The target is the eukaryotic RNA polymerase subunit Rpb6.

Target sequence: MGGGEDPDNADPNDDNVVVSGDASAAAAAREAAKNTVTSEKDKKVPNDKRTTTPYMTKYEKARVLGTRALQISGNAPVLIDVEGMTDPLQIAAKELQEKKIPLVVRRYLPDGFYEDWTCEELLT

Starting nanobody, numbered sequentially along the chain: EVQLVESGGGLVQAGGSLGLSCSASGLTISDDIMGWYRQAPGKQREFVARIGDNGNTYYADTVKGRFTISRDNAKNTVYLQMNSLKPEDTAVYYCSSHNEIRPAYWGQGTLVTVSS

Modelled complex:
Amino acid sequence: MGGGEDPDNADPNDDNVVVSGDASAAAAAREAAKNTVTSEKDKKVPNDKRTTTPYMTKYEKARVLGTRALQISGNAPVLIDVEGMTDPLQIAAKELQEKKIPLVVRRYLPDGFYEDWTCEELLT
Amino acid sequence: EVQLVESGGGLVQAGGSLGLSCSASGLTISDDIMGWYRQAPGKQREFVARIGDNGNTYYADTVKGRFTISRDNAKNTVYLQMNSLKPEDTAVYYCSSHNEIRPAYWGQGTLVTVSS
């Protein structure tokens, strides 16, 4: 499936999106997306109207580090100086500290709308 | 047991004002995103207003400038002040509370009727 070729928006199946927020709303949005290509774009909260915490939560941090470590284990380019590190989780933790993780945290709200937060912009 | 209880609904004439409140028990709202939604008879539930734990607010275009959401974390309560009410604002208004760790909770709803 070539769903990642929309140049104007993040593909919801993109390996670079980490899902957070209301689990019931996220599951419902995933089901709706199977039936339509464009409905998820219409549910994005504009960045200047976001209402969730600017801090990466403990739950999101665990999800981000795990996802990034898997990518590094699969030979994704590392975006920091590894300085002798070989453990993908250790490398991901350093990337997070340096704000280099190229992932987006997508927070679903109860009504099915979502906020996208980059790992760079989230405070730790 | 978690409960969200809306109050303040009632009958009001067009052009009037009404304040809603939503009191939470069994959870602390200070880390939650709080929201108001409404459902008119025969229509789908629609977003009205949202306030984040950081105090940022967001409103549906149909209510901007007329409605104000606020929160009082010390009282574990969120509010919706509705001004310049119109007949199309008639609906059951629902409070919601969620964060990324647990599913959303919803209140039972409070009916607002705006007569022309």
């Amino acid at each position: 499936m070539g769903g990642g070729e929309d140049p104007d928006n993040a593909d919801p199946n993109d390996d670079n999106v980490v899902v957070s927020g209301d689990a019931s709303a996220a599951a419902a949005a995933r089901e709706a997306a199977k039936n339509t290509v464009t409905s998820e774009k219409d549910k994005k909260v504009p960045n200047d109207k976001r209402t969730t915490t600017p801090y990466m939560t403990k739950y999101e941090k665990a999800r981000v580090l795990g996802t990034r470590a898997l990518q590094i284990s699969g030979n994704a380019p590392v975006l920091i100086d590894v300085e002798g590190m070989t453990d993908p989780l250790q490398i991901a933790a350093k990337e997070l500290q340096e704000k280099k993780i190229p992932l987006v945290v997508r927070r679903y709200l109860p009504d099915g709308f979502y906020e996208d937060w980059t790992c760079e912009e989230l405070l730790t | 047991e978690v409960q969200l209880v809306e109050s303040g609904g009632g009958l009001v004439q067009a052009g009037g004002s009404l304040g809603l409140s939503c009191s939470a028990s069994g959870l602390t709202i200070s880390d939650d995103i709080m929201g108001w939604y409404r459902q008119a008879p025969g229509k789908q539930r629609e977003f009205v207003a949202r306030i984040g734990d950081n105090g940022n607010t967001y409103y549906a275009d149909t209510v901007k400038g007329r409605f104000t959401i606020s929160r009082d974390n010390a009282k574990n309560t969120v509010y919706l002040q509705m001004n310049s009410l119109k007949p199309e604002d008639t609906a059951v208004y629902y409070c919601s509370s969620h964060n990324e760790i647990r599913p959303a909770y919803w209140g039972q709803g409070t009916l607002v009727t705006v007569s022309s």

All structures and binding outcomes described here come from computation, and none has been measured.

## Trial 1: Y58F

Computationally, the binder carrying Y58F binds comparably to the parent sequence, the best design so far, which is retained. In the binder's CDR2, Tyr58 rests against target Lys49 and Thr51, whereas Phe58 lies along Thr51, Thr52 and Thr53. The hydroxyl appears dispensable in this background.

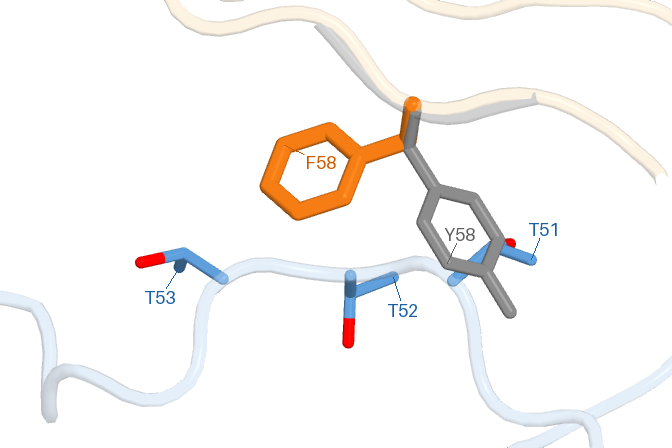
Y58F beside target Thr51, Thr52 and Thr53, with the old side chain in gray, the new one in orange and the target in blue. The close-ups each come from a single predicted structure, whose polar contacts are dashed; the discussion ignores those that don't recur across predictions.

## Trial 2: S96R

Against the parent sequence, the S96R variant loses heavily on predicted affinity and is discarded. Ser96, at the base of CDR3, only grazes target Pro110, and the arginine variant cannot be placed reliably on the target. A long, charged side chain may not fit here.

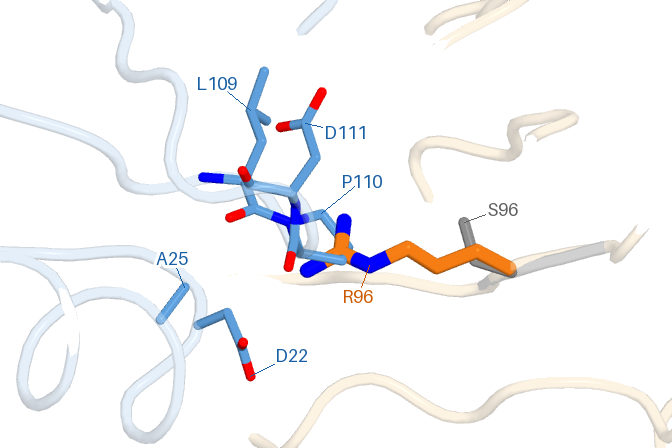
S96R, overlaid on the parent's pose, near target Leu109, Pro110 and Asp111.

## Trial 3: N56Y

The N56Y variant is predicted to be a much stronger binder and becomes the parent sequence. In CDR2, Asn56 makes only glancing contact with target Thr51, and Tyr56 has no persistent partner. Binder Arg50 gains a hydrogen bond to the Thr51 backbone, which suggests an indirect effect, but the contacts do not account for so large a gain.

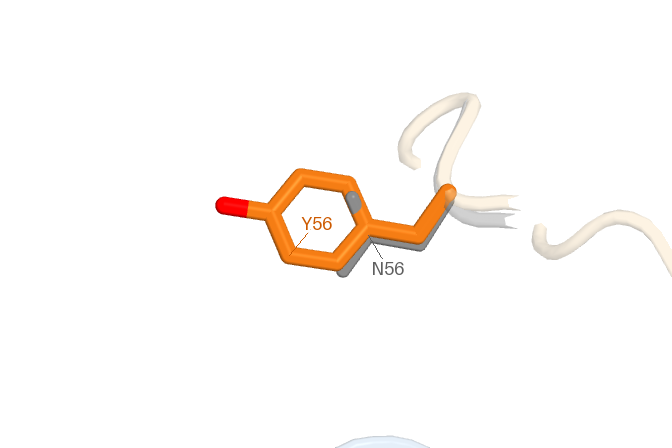
N56Y, with no target residue close enough to be drawn.

## Trial 4: P103Y

Computationally, the binder carrying P103Y binds far less favorably than the parent sequence and is set aside. Pro103 in CDR3 sits against Ser24, in a target helix, while the tyrosine variant yields no dependable complex. The aromatic ring is plausibly too bulky for this site.

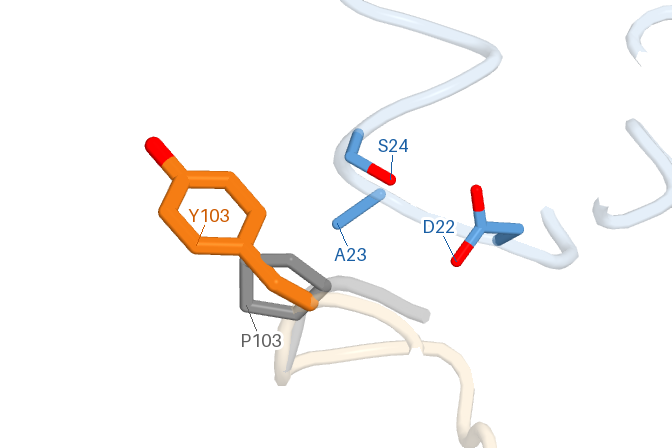
P103Y near target Asp22, Ala23 and Ser24.

## Trial 5: Y58G

Against the parent sequence, the Y58G variant wins on predicted affinity and is carried forward together with N56Y. Binder Tyr58 packs against target Thr51 and Thr52 and hydrogen-bonds to the Thr53 backbone, whereas Gly58 merely brushes Thr51. Its neighbors take over: binder Arg50 and Tyr56 now pack against Thr52, and Asn54 hydrogen-bonds to Thr53, although Arg50 loses its bond to the Thr51 backbone. Removing the side chain seems to let the rest of CDR2 settle onto this threonine-rich loop.

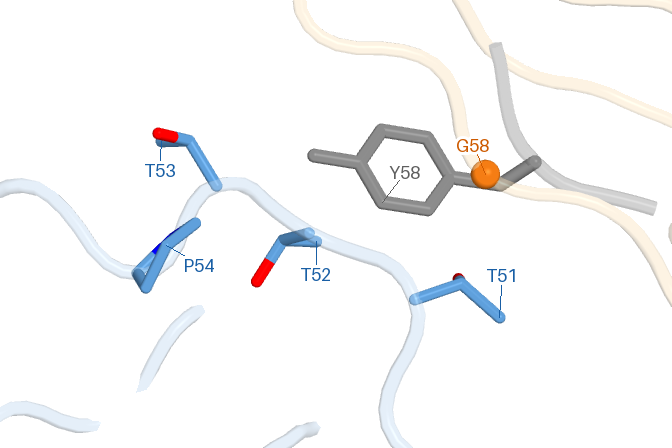
Y58G beside target Thr51, Thr52, Thr53 and Pro54.

## Trial 6: R50V

The R50V variant is modelled as a far weaker binder and is rejected. Arg50 in CDR2 hydrogen-bonds to target Thr51 and packs against Thr52 and Leu109, linking the loop to a nearby strand. With valine, no reliable binding mode emerges, probably because it has neither the reach nor the hydrogen-bond donors of arginine.

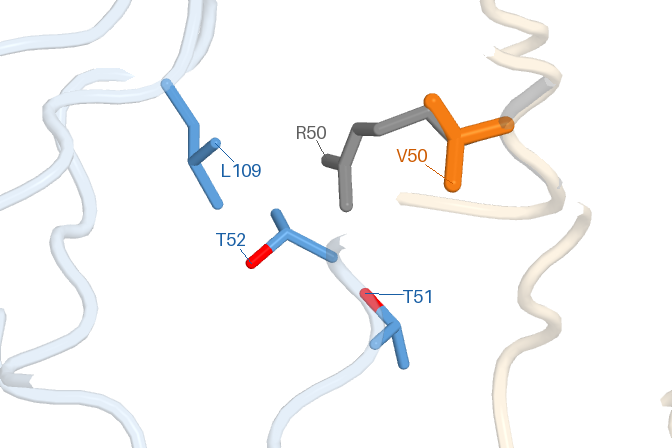
R50V, overlaid on the parent's pose, with target Thr51, Thr52 and Leu109.

## Trial 7: S96T

Computationally, the binder carrying S96T binds about as well as the parent sequence, which keeps its serine. Both residues lightly touch target Pro110, and binder framework residue Tyr37 gains a contact with that proline. The position evidently accepts one extra methyl group, though it did not accept arginine.

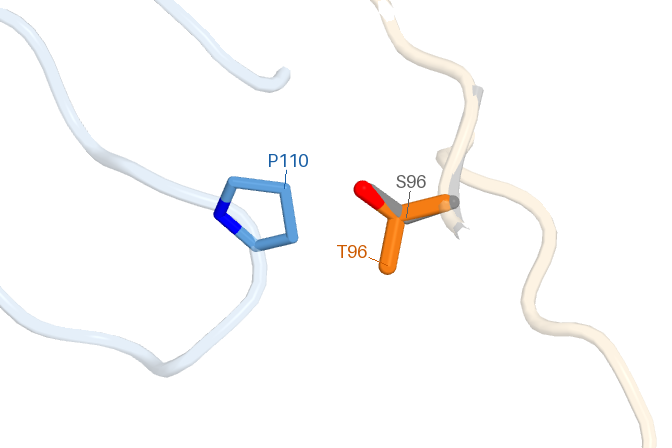
S96T beside target Pro110.

## Trial 8: G58N

Against the parent sequence, the G58N variant loses by a wide margin on predicted affinity, so glycine stays. Where binder Gly58 hardly reaches target Thr51, Asn58 hydrogen-bonds to its backbone and packs against Thr51 and Thr52. However, binder Arg50 loses Leu109 and Tyr56 loses Thr52. Like the earlier tyrosine, asparagine appears to make its contacts at the expense of more useful ones nearby. An added hydrogen bond need not improve an interface.

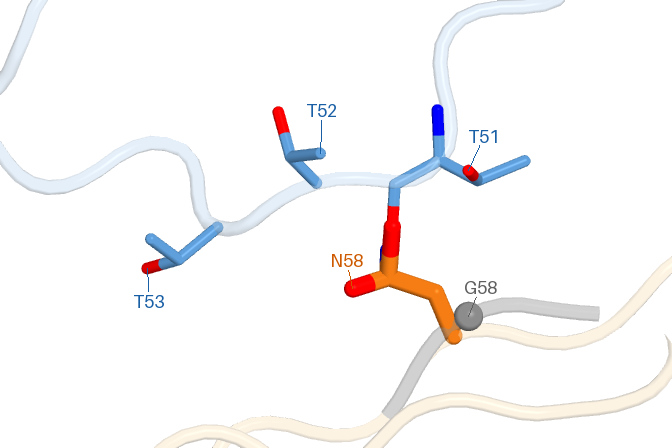
G58N beside target Thr51, Thr52 and Thr53.

## Trial 9: R102T

The R102T variant is predicted to be neither stronger nor weaker than the parent sequence and is not adopted. Either residue at this CDR3 position only skims target Asp22 and Ala23. The backbones of binder Asn99 and Ala104 gain hydrogen bonds to Ala23 and Ser24 respectively, while Pro103 loses Ser24. Despite the nearby aspartate, the arginine's charge seems to contribute little.

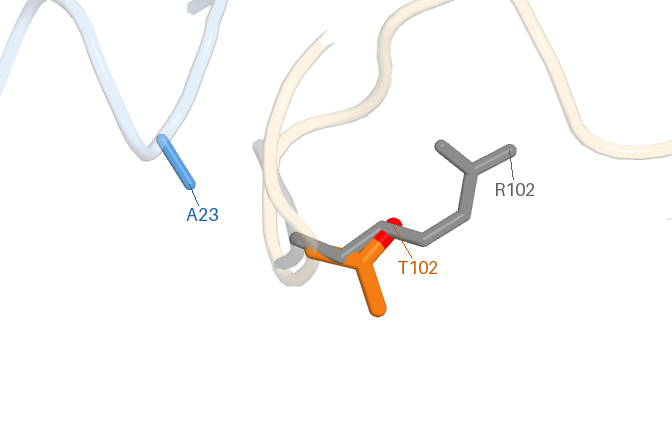
R102T beside target Ala23.

## Trial 10: Y56N

Computationally, the binder carrying the reversion Y56N binds less favorably than the parent sequence, so tyrosine remains. With glycine at position 58, binder Tyr56 covers target Thr52, Thr53 and Pro54. Asn56 reaches only Thr53, packing against it and hydrogen-bonding to its backbone. That bond apparently cannot replace a broad ring lying over threonine and proline surfaces.

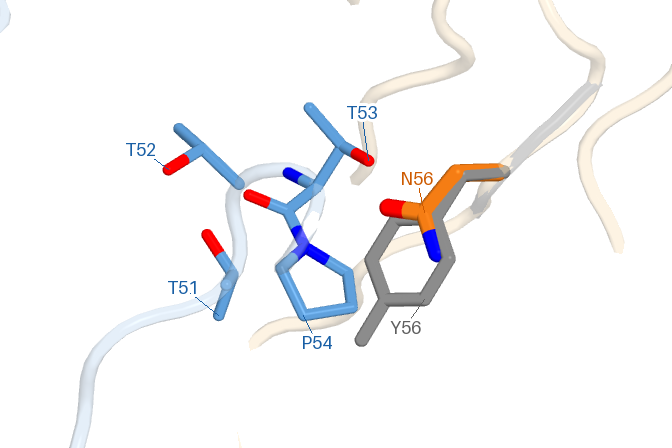
Y56N beside target Thr52, Thr53 and Pro54.

## Trial 11: H98L

Against the parent sequence, the H98L variant loses on predicted affinity and is dropped. His98 in CDR3 packs against target Asp22 and Pro110, and Leu98 keeps both and adds Gly21. Binder Ile101 gains Tyr59, but Asn54 loses its hydrogen bond to Thr53 and Glu100 loses Gly21. A flat, polar imidazole may suit the neighboring aspartate better than a branched hydrocarbon does.

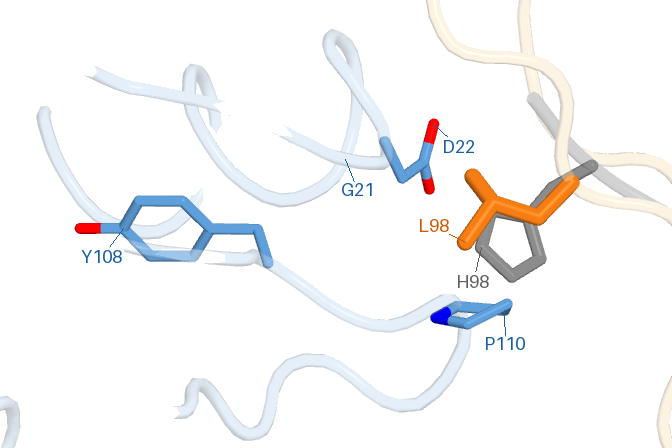
H98L among target Gly21, Asp22 and Pro110.

## Trial 12: P103N

The P103N variant is expected to bind neither more nor less strongly, and the parent sequence stands. Binder Asn103 packs against target Ser24 as the proline does, although the backbone hydrogen bond from binder Ala104 to Asp22 disappears. Proline's rigidity thus seems unnecessary, consistent with bulk being the difficulty for tyrosine.

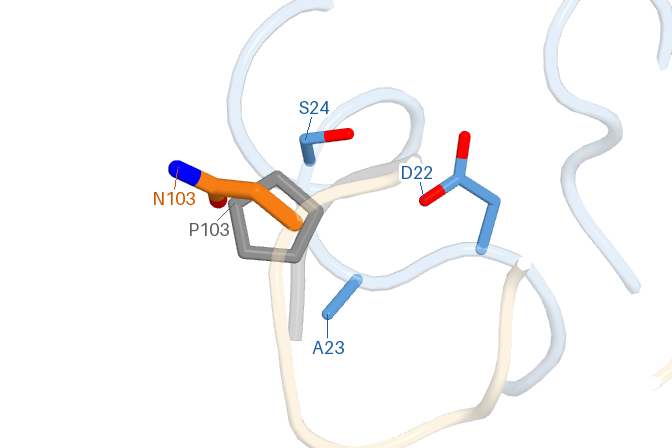
P103N near target Asp22, Ala23 and Ser24.

## Trial 13: Y56Q

Computationally, the binder carrying Y56Q binds unfavorably compared with the parent sequence and is not kept. Of the three target residues under binder Tyr56, glutamine retains Thr53 and gives up Thr52 and Pro54. Binder Glu100 also loses Gly21. Lengthening the amide does not restore the coverage, which points again to the aromatic ring.

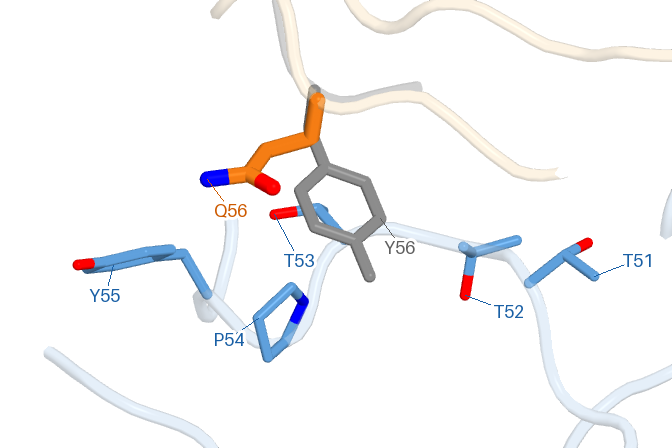
Y56Q beside target Thr52, Thr53 and Pro54.

## Trial 14: E100K

Against the parent sequence, the E100K variant loses badly on predicted affinity and is discarded. Glu100 in CDR3 packs against target Gly21 and Tyr59 and hydrogen-bonds to Thr57, but lies near the like-charged Glu60. Lys100 removes that pairing and packs against Thr57 and Tyr59, yet lacks the hydrogen bond and the Gly21 contact and forms no salt bridge with Glu60. A carboxylate that can accept a hydrogen bond seems worth more here than relief from repulsion.

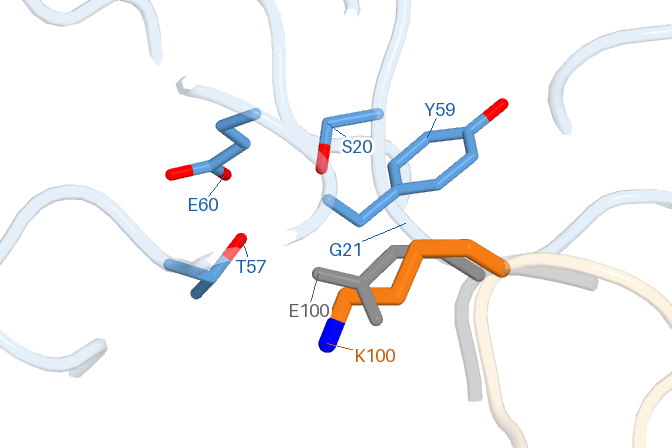
E100K among target Gly21, Thr57, Tyr59 and Glu60.

## Trial 15: I101L

The I101L variant is modelled as neither the stronger nor the weaker binder, leaving the parent sequence unchanged. Ile101 in CDR3 has only marginal contact with target Ala23, whereas Leu101 packs against Tyr59. The new hydrophobic contact is chemically reasonable but brings no evident benefit.

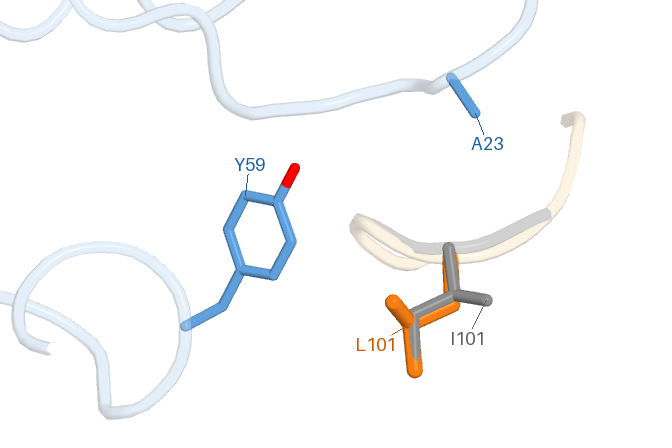
I101L with target Ala23 and Tyr59.

## Trial 16: A104V

Computationally, the binder carrying A104V binds on a par with the parent sequence, so alanine is retained. Ala104 in CDR3 packs against target Pro110 and hydrogen-bonds through its backbone to Asp22. Val104 touches Asp22, Ser24 and Pro110, and its backbone bond shifts to Ser24. Binder Tyr37 gains Pro110 and Ile101 gains Tyr59, while Pro103 loses Ser24. The extra packing appears to rearrange the site without improving it.

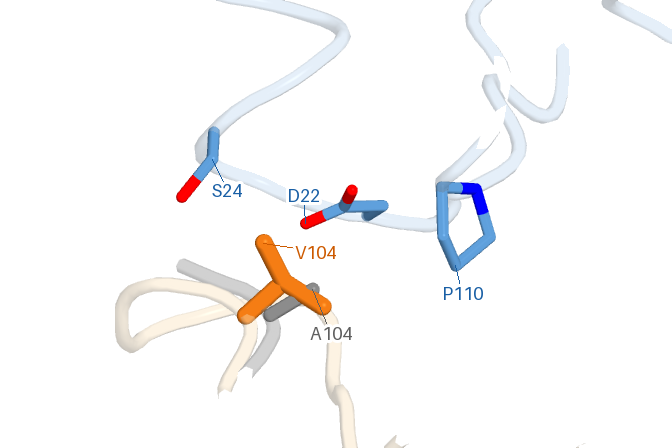
A104V among target Asp22, Ser24 and Pro110.

## Trial 17: P103G

Against the parent sequence, the P103G variant ties on predicted affinity and is not carried forward. Binder Gly103 trades the proline's packing against target Ser24 for faint contacts with Asp22, Ala23 and Ser24, and the backbone of binder Ala104 gains a hydrogen bond to Ser24. With proline, asparagine and glycine all tolerated, modest size seems to be the main requirement.

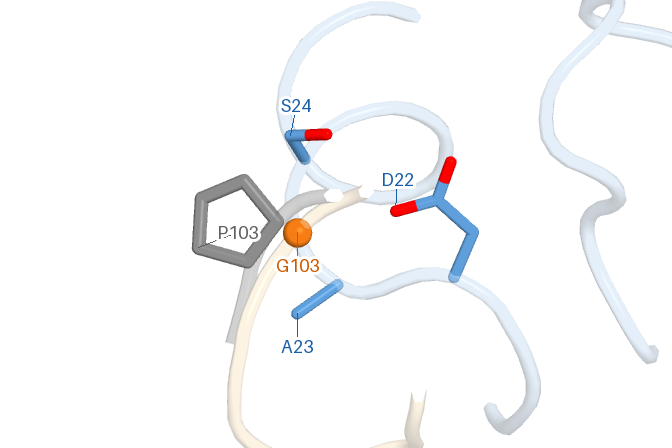
P103G near target Asp22, Ala23 and Ser24.

## Trial 18: S96W

The S96W variant is predicted to be much weaker than the parent sequence and is rejected. Unlike the serine, which scarcely reaches target Pro110, binder Trp96 packs against it, and His98 gains Gly21. However, binder Asn54 loses its hydrogen bond to Thr53, Glu100 loses Gly21 and Pro103 loses Ser24. Losses in both CDR2 and CDR3 suggest that the indole disturbs the overall fit. Together with the arginine and threonine results, this implies a size limit.

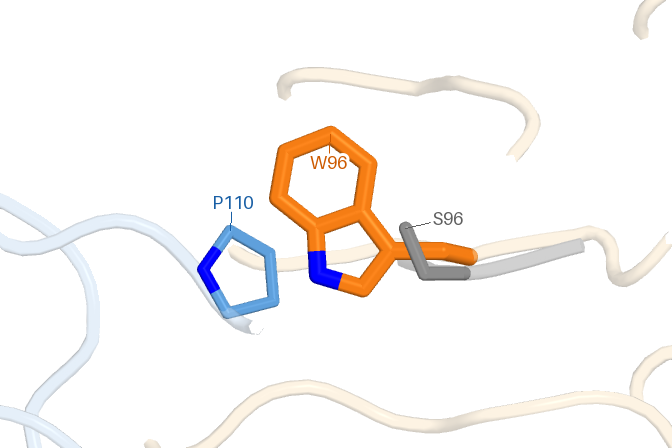
S96W beside target Pro110.

## Trial 19: Y56E

Computationally, the binder carrying Y56E binds far less favorably than the parent sequence and is discarded. Binder Glu56 exchanges the tyrosine's packing across target Thr52, Thr53 and Pro54 for a hydrogen bond to Thr53. Binder Asn54 loses its own bond to that threonine, and Glu100 loses Gly21. Glutamate fares worse than either amide, perhaps because it both forfeits the ring and brings a charge to an uncharged stretch of the target.

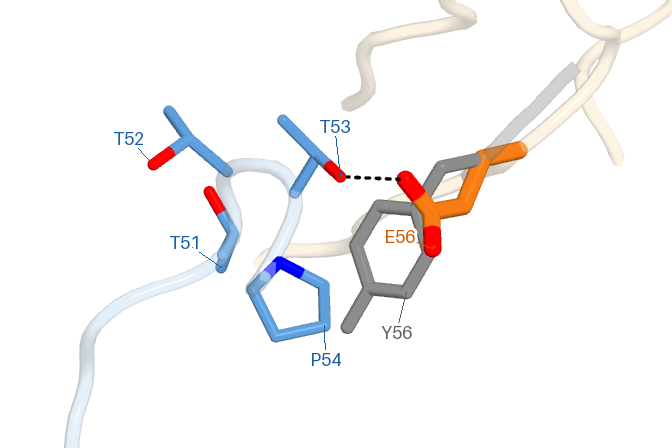
Y56E beside target Thr52, Thr53 and Pro54.

## What the target favors

The best design overall is N56Y/Y58G, which has a confidently modelled interface and is predicted to bind far better than the starting nanobody.

Final sequence: EVQLVESGGGLVQAGGSLGLSCSASGLTISDDIMGWYRQAPGKQREFVARIGDNGYTGYADTVKGRFTISRDNAKNTVYLQMNSLKPEDTAVYYCSSHNEIRPAYWGQGTLVTVSS

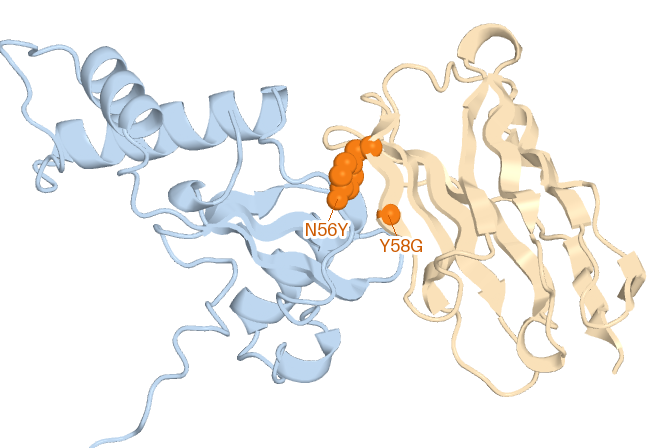
The final complex, with the target in pale blue, the binder in pale orange and the N56Y/Y58G positions as orange spheres.

Against the target loop from Thr51 to Pro54, the predictions favor an aromatic ring at binder position 56 and no side chain at position 58. Glycine appears to leave room for binder Tyr56 to cover the loop, for Asn54 to hydrogen-bond to Thr53, and for Arg50 to span Thr51, Thr52 and Leu109. In the framework, Phe47 packs against target Thr51, Asp61 forms a salt bridge with Lys49, Tyr37 meets Asp111 and Trp106 meets Pro110, although none of these was varied.

In CDR3, the predictions favor histidine over leucine at position 98, beside target Asp22 and Pro110, and a hydrogen-bond-accepting glutamate at position 100, facing Thr57. Position 96 suits a small residue such as serine or threonine, and position 103 a compact one. Positions 101, 102 and 104 each tolerate the one substitution tried.

The changes to avoid, on these predictions, are bulk at binder positions 96 and 103, an amide or especially an acid at 56, a side chain at 58 that competes with its neighbors, shortening Arg50 to valine, and reversing the charge of Glu100.